# Nanobody recognition of the chaperone Skp

The target is the bacterial molecular chaperone Skp: MRHFLKVTLLAIILSAGSSTFAQTLKFGHIDSNKLLSIMPEKEQAQKQIQAAAAEYDAQIKAMREEYQTLVNSYVEKRETLSEAVRNNKEVEIQDLQNRMQQFDGFAQQELQKKQNELLKPIFDKASAAIKAVGAENGFIYVFDISTGVILFNSNNSVDVMPLVKTKLGIK

The starting nanobody, numbered sequentially like the target, is: QLQLVESGGGLVQAGGSMRLSCAASGSFRFFRMGWHRQAPGKQRELVAAIRSGETWYDDSVKGRFTISRDNTKNTVYLQMNSLKVEDTAVYYCARTLGFPGGDDYWGQGTQVTVSS

Predicted complex (target, then binder):
């Protein structure tokens, strides 16, 4: 009876230890650059950003043409103008050049703001989908391999791209 | 869709010079443009970038390479001087978004081969 109880306790301890050795640690990885490149919202955002940039570039080109017209007209008529009129025309030309520089700076700032407003939600959506896949499938970590800081992943690391694409409804 | 087409690559002697061109199908005036290269068996690396007249160069090419652009022609250039055998690679033009995971349009690449 006492030897039977000692053998039973040892079997229970060995069974508990064996169950802890059966745990599988689950790691995943994803190329977030590749994920972003295939998201349809990124293409739509890029089209809007490109359209705004083309509009601003067209405006700058129009101001440059106006500038060239003013300069050419002034050079042609300069000898027939009084000194006061020449000075006013030169100020007008300088003012247009200054407005072109100011608009270029404004357009740069507005496009950066537009990029942040349109692209940040897409990055957040991709991040949320990766996190959801990680949690739903029992991953300990899902590493982003797009930055090059992850030097190696074995075949035991799961590429979660197919799961994330399914979560996002891509393909 | 913005298309980028590189040209100007080829064979050049070490110590020589070459100019690459990248023609864009649309405006890039307000965007960061870059030249990347991929040597055989190596990862693609950024070697030069330009945004609003501000430039950046990788240390391996600094002083030898010059990036420039012509917003009227929608063209980016890479002037490569004092070429070394180590500069042998396929060179790619790209537009960058300026955030991690970054470049969103790529050219097909042009081969540069530097012989000793």
């Amino acid at each position: 009876m006492r030897h039977f109880l000692k053998v039973t306790l040892l079997a229970i301890i060995l069974s508990a230890g064996s169950s802890t050795f059966a745990q599988t640690l689950k790691f995943g990885h994803i190329d977030s650059n590749k994920l972003l490149s295939i998201m349809p919202e990124k293409e739509q955002a890029q089209k809007q950003i490109q359209a705004a940039a083309a509009e601003y570039d067209a405006q700058i080109k129009a101001m440059r043409e106006e500038y060239q017209t003013l300069v050419n007209s002034y050079v042609e008529k300069r000898e027939t103008l009084s000194e006061a009129v020449r000075n006013n025309k030169e100020v007008e030309i300088q003012d247009l050049q200054n407005r072109m520089q100011q608009f270029d700076g404004f357009a740069q700032q507005e496009l950066q703001k537009k990029q942040n407003e349109l692209l940040k939600p897409i990055f957040d959506k991709a991040s949320a989908a990766i996190k959801a896949v990680g949690a739903e499938n029992g991953f300990i970590y899902v590493f982003d391999i797009s930055t090059g800081v992850i030097l190696f992943n074995s075949n035991n690391s799961v590429d979660v791209m197919p799961l994330v694409k399914t979560k996002l409804g891509i393909k | 869709q913005l298309q980028l087409v590189e040209s100007g690559g080829g064979l050049v002697q070490a110590g020589g010079s070459m100019r690459l061109s990248c023609a864009a199908s649309g405006s890039f005036r307000f965007f960061r443009m870059g030249w990347h290269r991929q040597a055989p068996g190596k990862q693609r690396e950024l070697v030069a970038a330009i945004r609003s007249g501000e430039t950046w160069y990788d240390d391996s090419v600094k002083g030898r390479f010059t990036i420039s652009r012509d917003n009227t022609k929608n063209t980016v250039y890479l002037q490569m001087n004092s070429l070394k055998v180590e500069d042998t690679a396929v060179y790619y033009c790209a537009r960058t978004l300026g955030f991690p995971g970054g470049d969103d349009y790529w050219g097909q690449g042009t081969q540069v081969t530097v012989s000793s």

All structures and binding effects described here are computed predictions, and none has been measured.

## CDR3 and CDR2 at the interface

It seems from the prediction that the T96F+D103V variant binds Skp more strongly than its parent, the starting design. In the binder's CDR3, neither Thr96 nor Phe96 holds a steady target contact, and Val103, like Asp103, only grazes Skp Lys42. Nearby, binder Gly98 gains a backbone hydrogen bond to Skp Gln115. The pair may act through loop shape, though neither edit can be credited alone. Both are carried forward in the new parent.

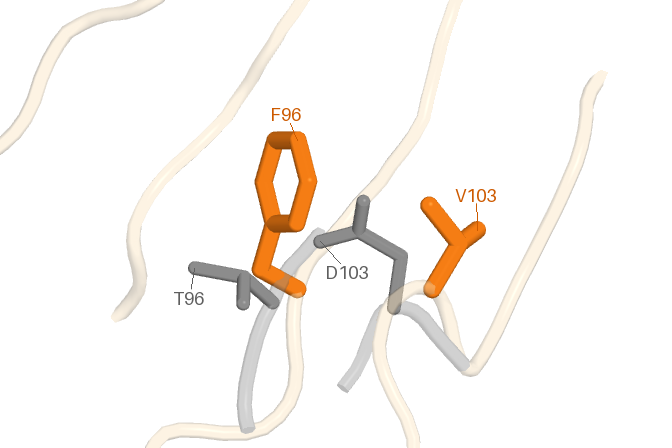
T96F+D103V is shown with old side chains gray and new ones orange; target residues, blue in other close-ups, are too distant to be drawn. Here and below, any dashes link polar atoms that lie close in one sampled model; the discussion ignores those that don't recur across predictions.

Here L97W is examined, and predicted binding is essentially unaffected. Binder Leu97 rests against Skp Lys42, while the larger tryptophan also reaches Gln46 and Leu119. There appears to be room for an indole but little reward for it, and leucine stays.

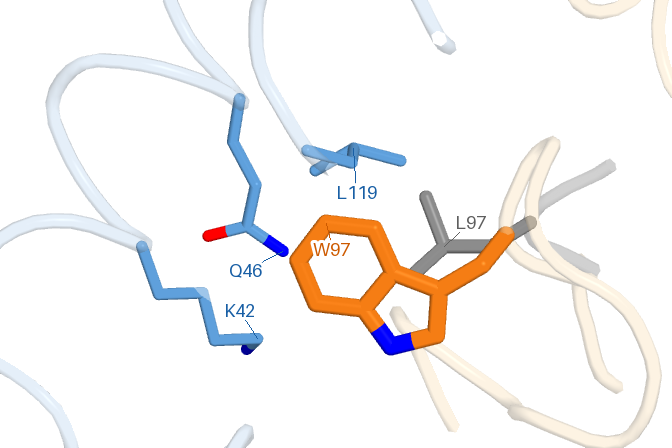
L97W is shown with Skp Lys42, Gln46 and Leu119.

Relative to the parent, R51N makes the modelled interaction neither stronger nor weaker. Arg51, in the binder's CDR2, only brushes Skp Gln108 and Gln112, and the shorter asparagine has no lasting contact. The arginine probably contributes little, and the parent is unchanged.

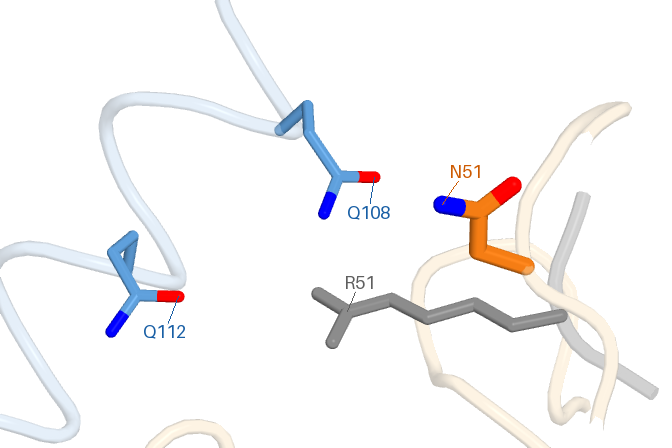
R51N is shown with Skp Gln108 and Gln112.

The L97Y variant is predicted to bind about as strongly as the parent. Where leucine meets Skp Lys42, tyrosine lies against Gln115 and Leu119. Binder Asp104 gains a hydrogen bond to Skp Gln46, but binder Phe99 loses its contact with Skp Leu119. The gains and losses may cancel, and the edit is not kept.

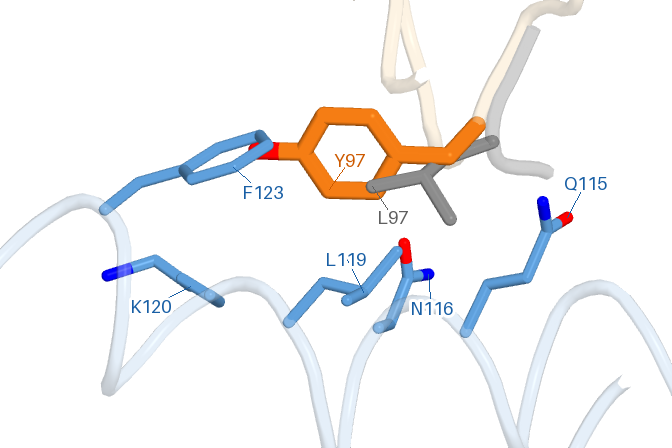
L97Y is shown with Skp Gln115, Leu119 and Phe123, the parent overlaid on the variant's pose.

## CDR1 and the helical surface around Skp Asp57

Here F30W+F31N is examined, and predicted binding is diminished. Binder Phe30 sits among Skp Ala53, Tyr56, Asp57, Ile60, Ala107, Gln108 and Leu111, a largely nonpolar site. Tryptophan keeps these neighbours and adds a hydrogen bond to Skp's own Asp104. Asn31, however, gives up the packing of binder Phe31 against Skp Ile49 and Ala53 and merely skims Gln115. Skp Asp57 also loses its hydrogen bond with binder Ser27 and its packing with Arg29. These losses seem to outweigh the new bond, although the two edits cannot be separated. Both are dropped.

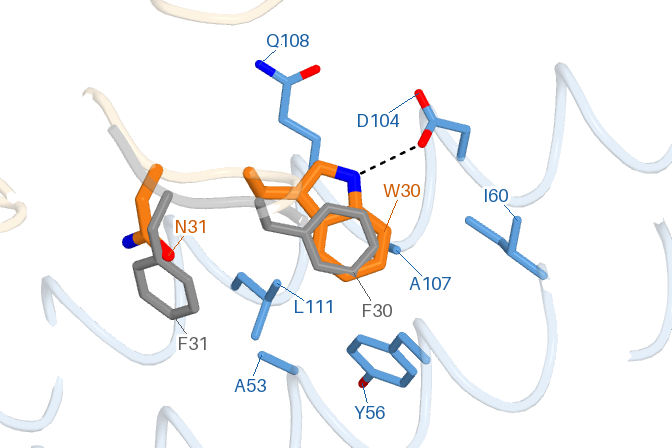
F30W+F31N is shown with Skp residues including Ala53, Tyr56, Ile60, Asp104 and Leu111.

Relative to the parent, S27D makes the predicted interaction far weaker. Binder Ser27 hydrogen-bonds to Skp Asp57 and, through its backbone, to Gln50. With aspartate, no reliable bound arrangement emerges. A likely cause is that a small hydrogen-bond donor becomes a carboxylate facing another carboxylate. Serine stays.

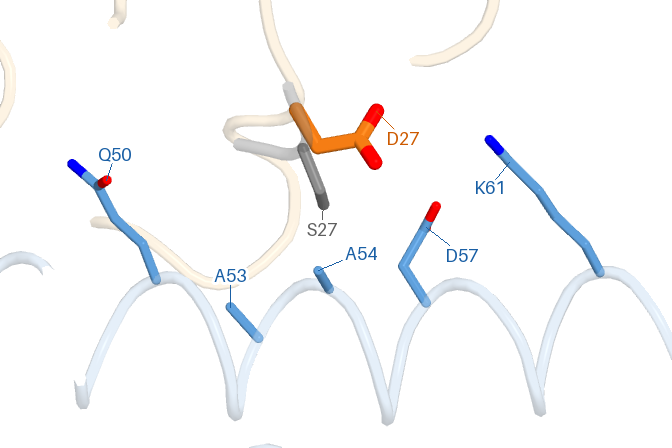
S27D is shown with Skp Gln50, Ala53, Ala54, Asp57 and Lys61.

## The CDR3 base and the aromatic contacts of both loops

It seems from the model that the D104L variant binds far less strongly than the parent. Binder Asp104, near the base of CDR3, makes a backbone hydrogen bond to Skp Gln46, whereas the leucine variant cannot be placed with confidence. Leucine has the same backbone atoms, so that contact alone does not explain the loss. Aspartate may help position the loop, and it is retained.

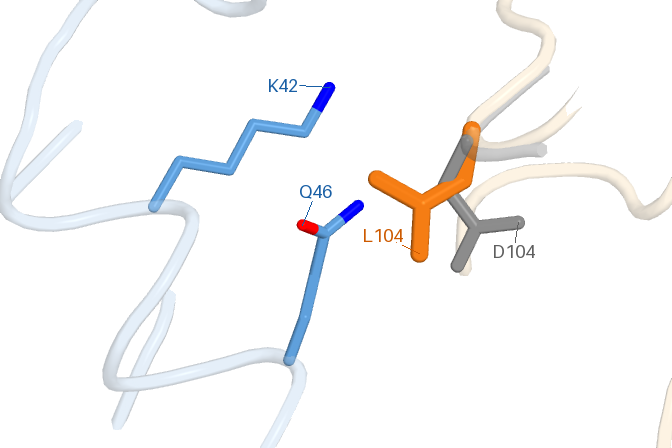
D104L is overlaid on the parent's pose beside Skp Lys42 and Gln46.

Here F30D+F31V is examined, and computed binding is greatly diminished, with no dependable structure for the complex. Aspartate would bring a charge into the nonpolar site of binder Phe30, close to Skp Asp57. Valine would offer Skp Ile49 and Ala53 less surface than Phe31 does. Either could matter, and neither is kept.

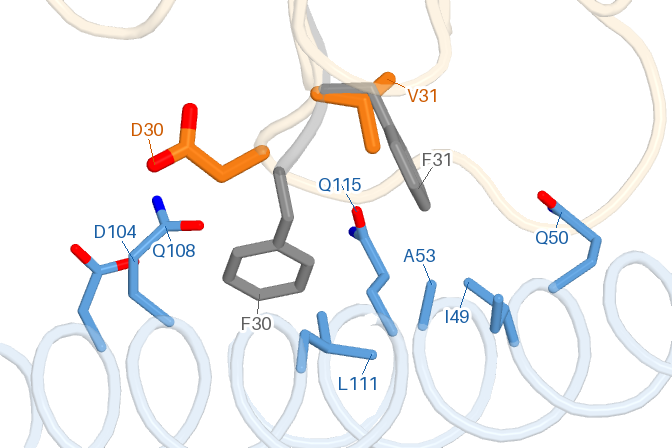
F30D+F31V is overlaid on the parent's pose with Skp residues including Ile49, Ala53, Gln108 and Leu111.

Relative to the parent, F30S+P100E makes the modelled interaction much weaker and leaves the binding geometry uncertain. Serine is too small and polar to replace the binder's ring against Skp Tyr56, Ile60 and Leu111. Binder Pro100 has only a glancing contact with Skp Leu36, but glutamate there adds charge and could loosen CDR3. The share of each edit is unknown, and the parent stands.

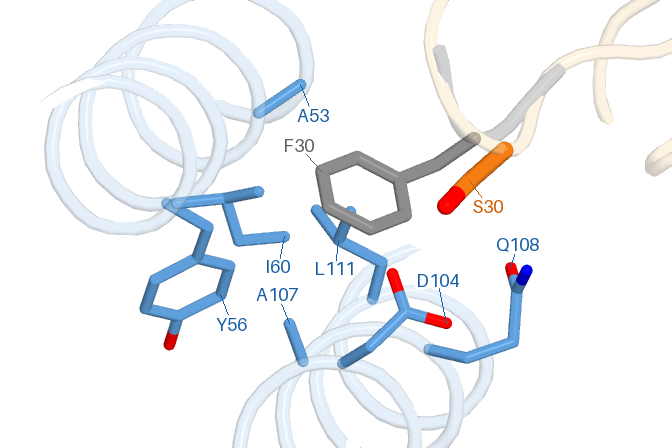
F30S is overlaid on the parent's pose with Skp residues including Tyr56, Ile60, Ala107 and Leu111.

The S27H+F30K variant is expected to bind far less strongly than the parent, and it has no trustworthy placement on Skp. Histidine may crowd the spot where binder Ser27 bonds to Skp Asp57, while lysine puts a flexible, charged chain where Phe30 packs. Any attraction between lysine and Asp57 appears insufficient to compensate. Both edits are discarded.

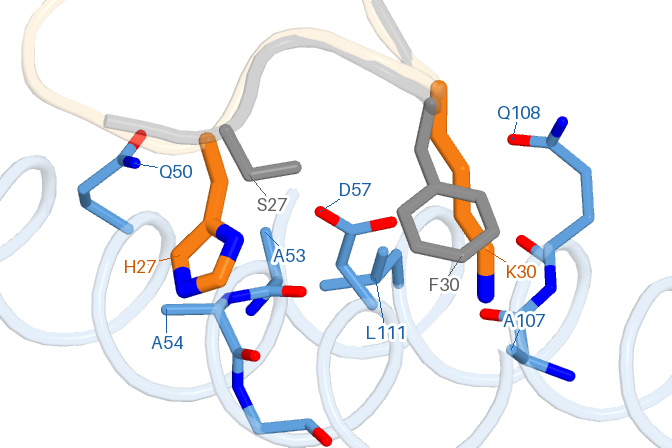
S27H+F30K is overlaid on the parent's pose with Skp residues including Gln50, Ala53, Asp57 and Leu111.

## CDR3 along Skp Leu119 and Gln46

Here L97D+F99Y is examined, and predicted binding is about the same. Binder Tyr99 preserves the packing of Phe99 against Skp Leu119, Lys120 and Phe123. Binder Asp97 trades leucine's contact with Skp Lys42 for a backbone hydrogen bond to Gln115. Meanwhile binder Gly98 loses its bond to that glutamine, and binder Asp104 gains one to Skp Gln46. A conserved ring and rearranged hydrogen bonds plausibly explain the tie, which leaves the parent in place.

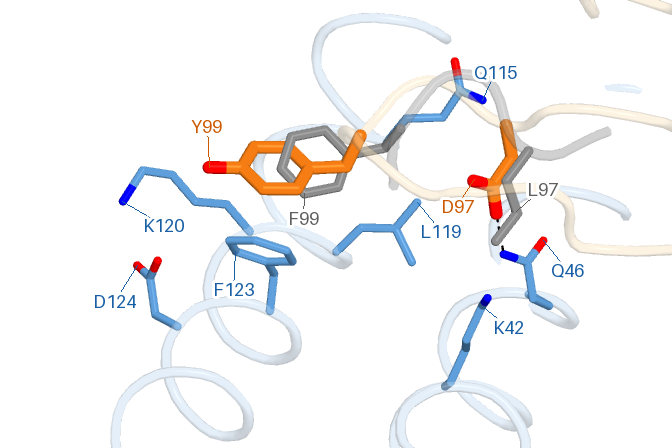
L97D+F99Y is shown with Skp residues including Lys42, Gln115, Leu119, Lys120 and Phe123.

Relative to the parent, F99M+D104I makes the computed interaction far weaker, and no convincing complex is obtained. Flexible methionine replaces the binder's ring against Skp Leu119, Lys120 and Phe123, and branched isoleucine replaces the aspartate by Skp Gln46. The result resembles that of D104L, but methionine may contribute too. Neither edit is retained.

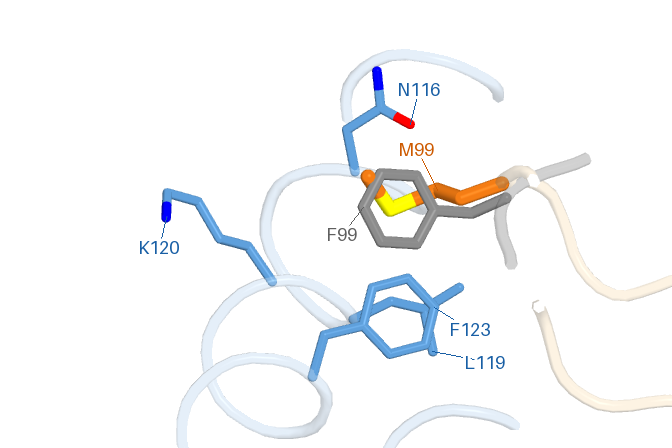
F99M is shown with Skp Asn116, Leu119, Lys120 and Phe123.

It seems from the prediction that the F31I+F99M variant binds much less strongly than the parent, with its position on Skp unresolved. The binder loses one ring against Skp Ile49 and Ala53 and another against the Leu119 patch. Both replacements are hydrophobic, which suggests that aromatic shape or size matters at one or both sites. The phenylalanines stay.

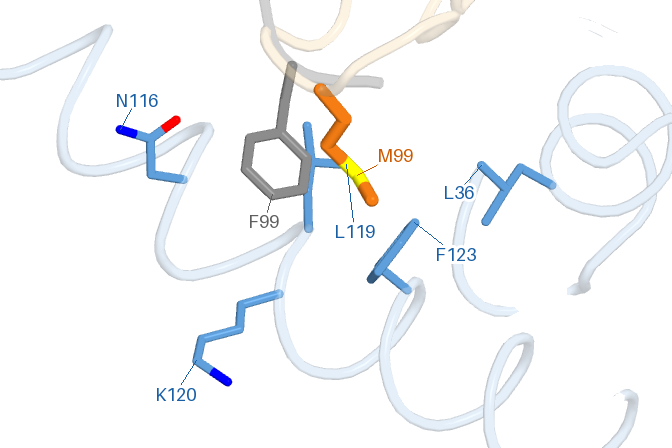
F99M is shown with Skp Leu36, Asn116, Leu119, Lys120 and Phe123.

Here D104M is examined, and modelled binding is diminished, though less severely than with D104L. The backbone hydrogen bond to Skp Gln46 gives way to methionine packing against Lys42, while binder Arg95 picks up a bond to that glutamine. An unbranched chain may be easier to accommodate than leucine, yet aspartate is still favoured and remains.

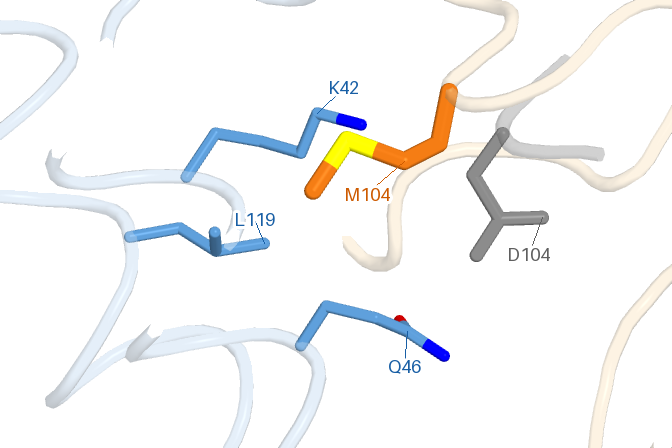
D104M is shown with Skp Lys42, Gln46 and Leu119.

## Neighbouring loop positions in CDR1 and CDR3

Relative to the parent, F28I makes the predicted interaction stronger. Neither phenylalanine nor isoleucine at binder position 28 touches Skp consistently, so the contacts do not explain the gain. An effect on CDR1 shape, between the contacting Ser27 and Arg29, is possible. F28I joins T96F+D103V in the parent.

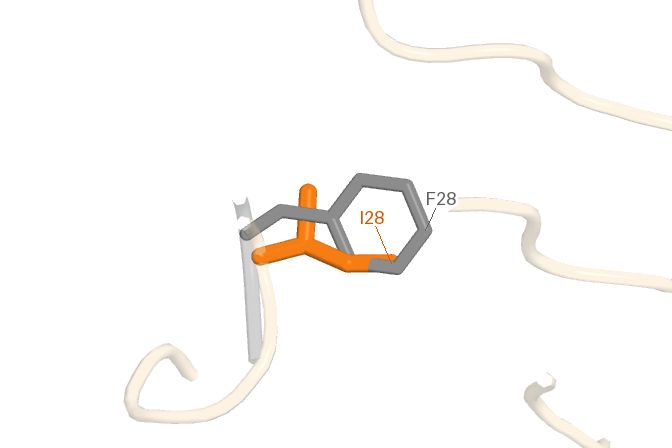
F28I is shown with no Skp residue close enough to be drawn.

The G102F variant is predicted to bind far more strongly than this parent. Binder Gly102 has no stable target contact, whereas phenylalanine settles against Skp Asn33, Leu36, Ser37 and Phe123. Binder Leu97 also gains contact with Skp Ile49, and binder Phe99 with Skp Gln112 and Gln115. The new ring probably buries nonpolar surface on Leu36 and Phe123 while reseating the rest of CDR3. The edit is kept.

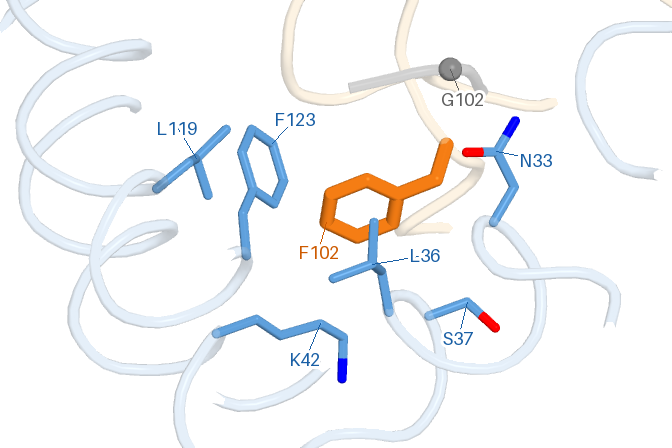
G102F is shown with Skp Asn33, Leu36, Ser37, Lys42, Leu119 and Phe123.

## The whole interface

The highest-ranked design carries F28I+T96F+G102F+D103V. It is predicted to bind far more strongly than the starting design, and its interface is modelled with confidence.

Its sequence is: QLQLVESGGGLVQAGGSMRLSCAASGSIRFFRMGWHRQAPGKQRELVAAIRSGETWYDDSVKGRFTISRDNTKNTVYLQMNSLKVEDTAVYYCARFLGFPGFVDYWGQGTQVTVSS

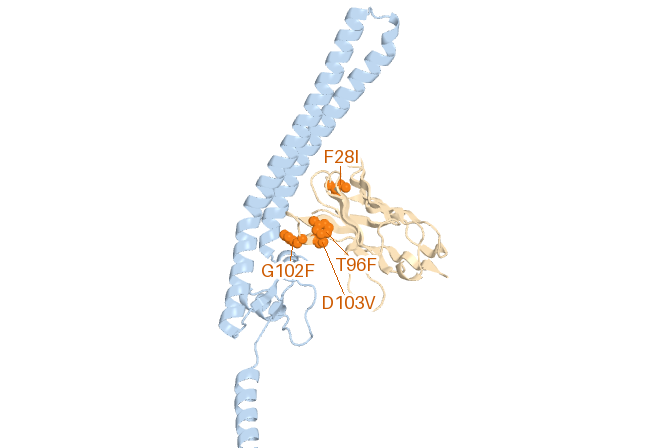
The final complex is shown with Skp pale blue, the binder pale orange and side chains that differ from the start as orange spheres.

The predictions favour aromatic packing on Skp's helices from both CDR1 and CDR3. In CDR1, Phe30 occupies the site lined by Skp Tyr56, Ile60 and Leu111, and Phe31 covers Skp Ile49 and Ala53. Beside them, Skp Asp57 is matched by a small hydrogen-bond donor, binder Ser27, and a salt-bridge partner, binder Arg29. In CDR3, the preference is for phenylalanine at 102 against Skp Leu36 and Phe123, an aromatic ring at 99, and aspartate at 104 beside Skp Gln46. Binder Arg95 and the Gly98 backbone add hydrogen bonds to Skp Gln50 and Gln115, respectively.

Binder Ile28 and the Phe96 and Val103 pair are favoured despite little direct contact, while positions 51 and 97 tolerate the replacements tried without benefit. The predictions argue against aspartate at binder position 27, aliphatic side chains at 104, and combinations that strip the rings from positions 30, 31 or 99.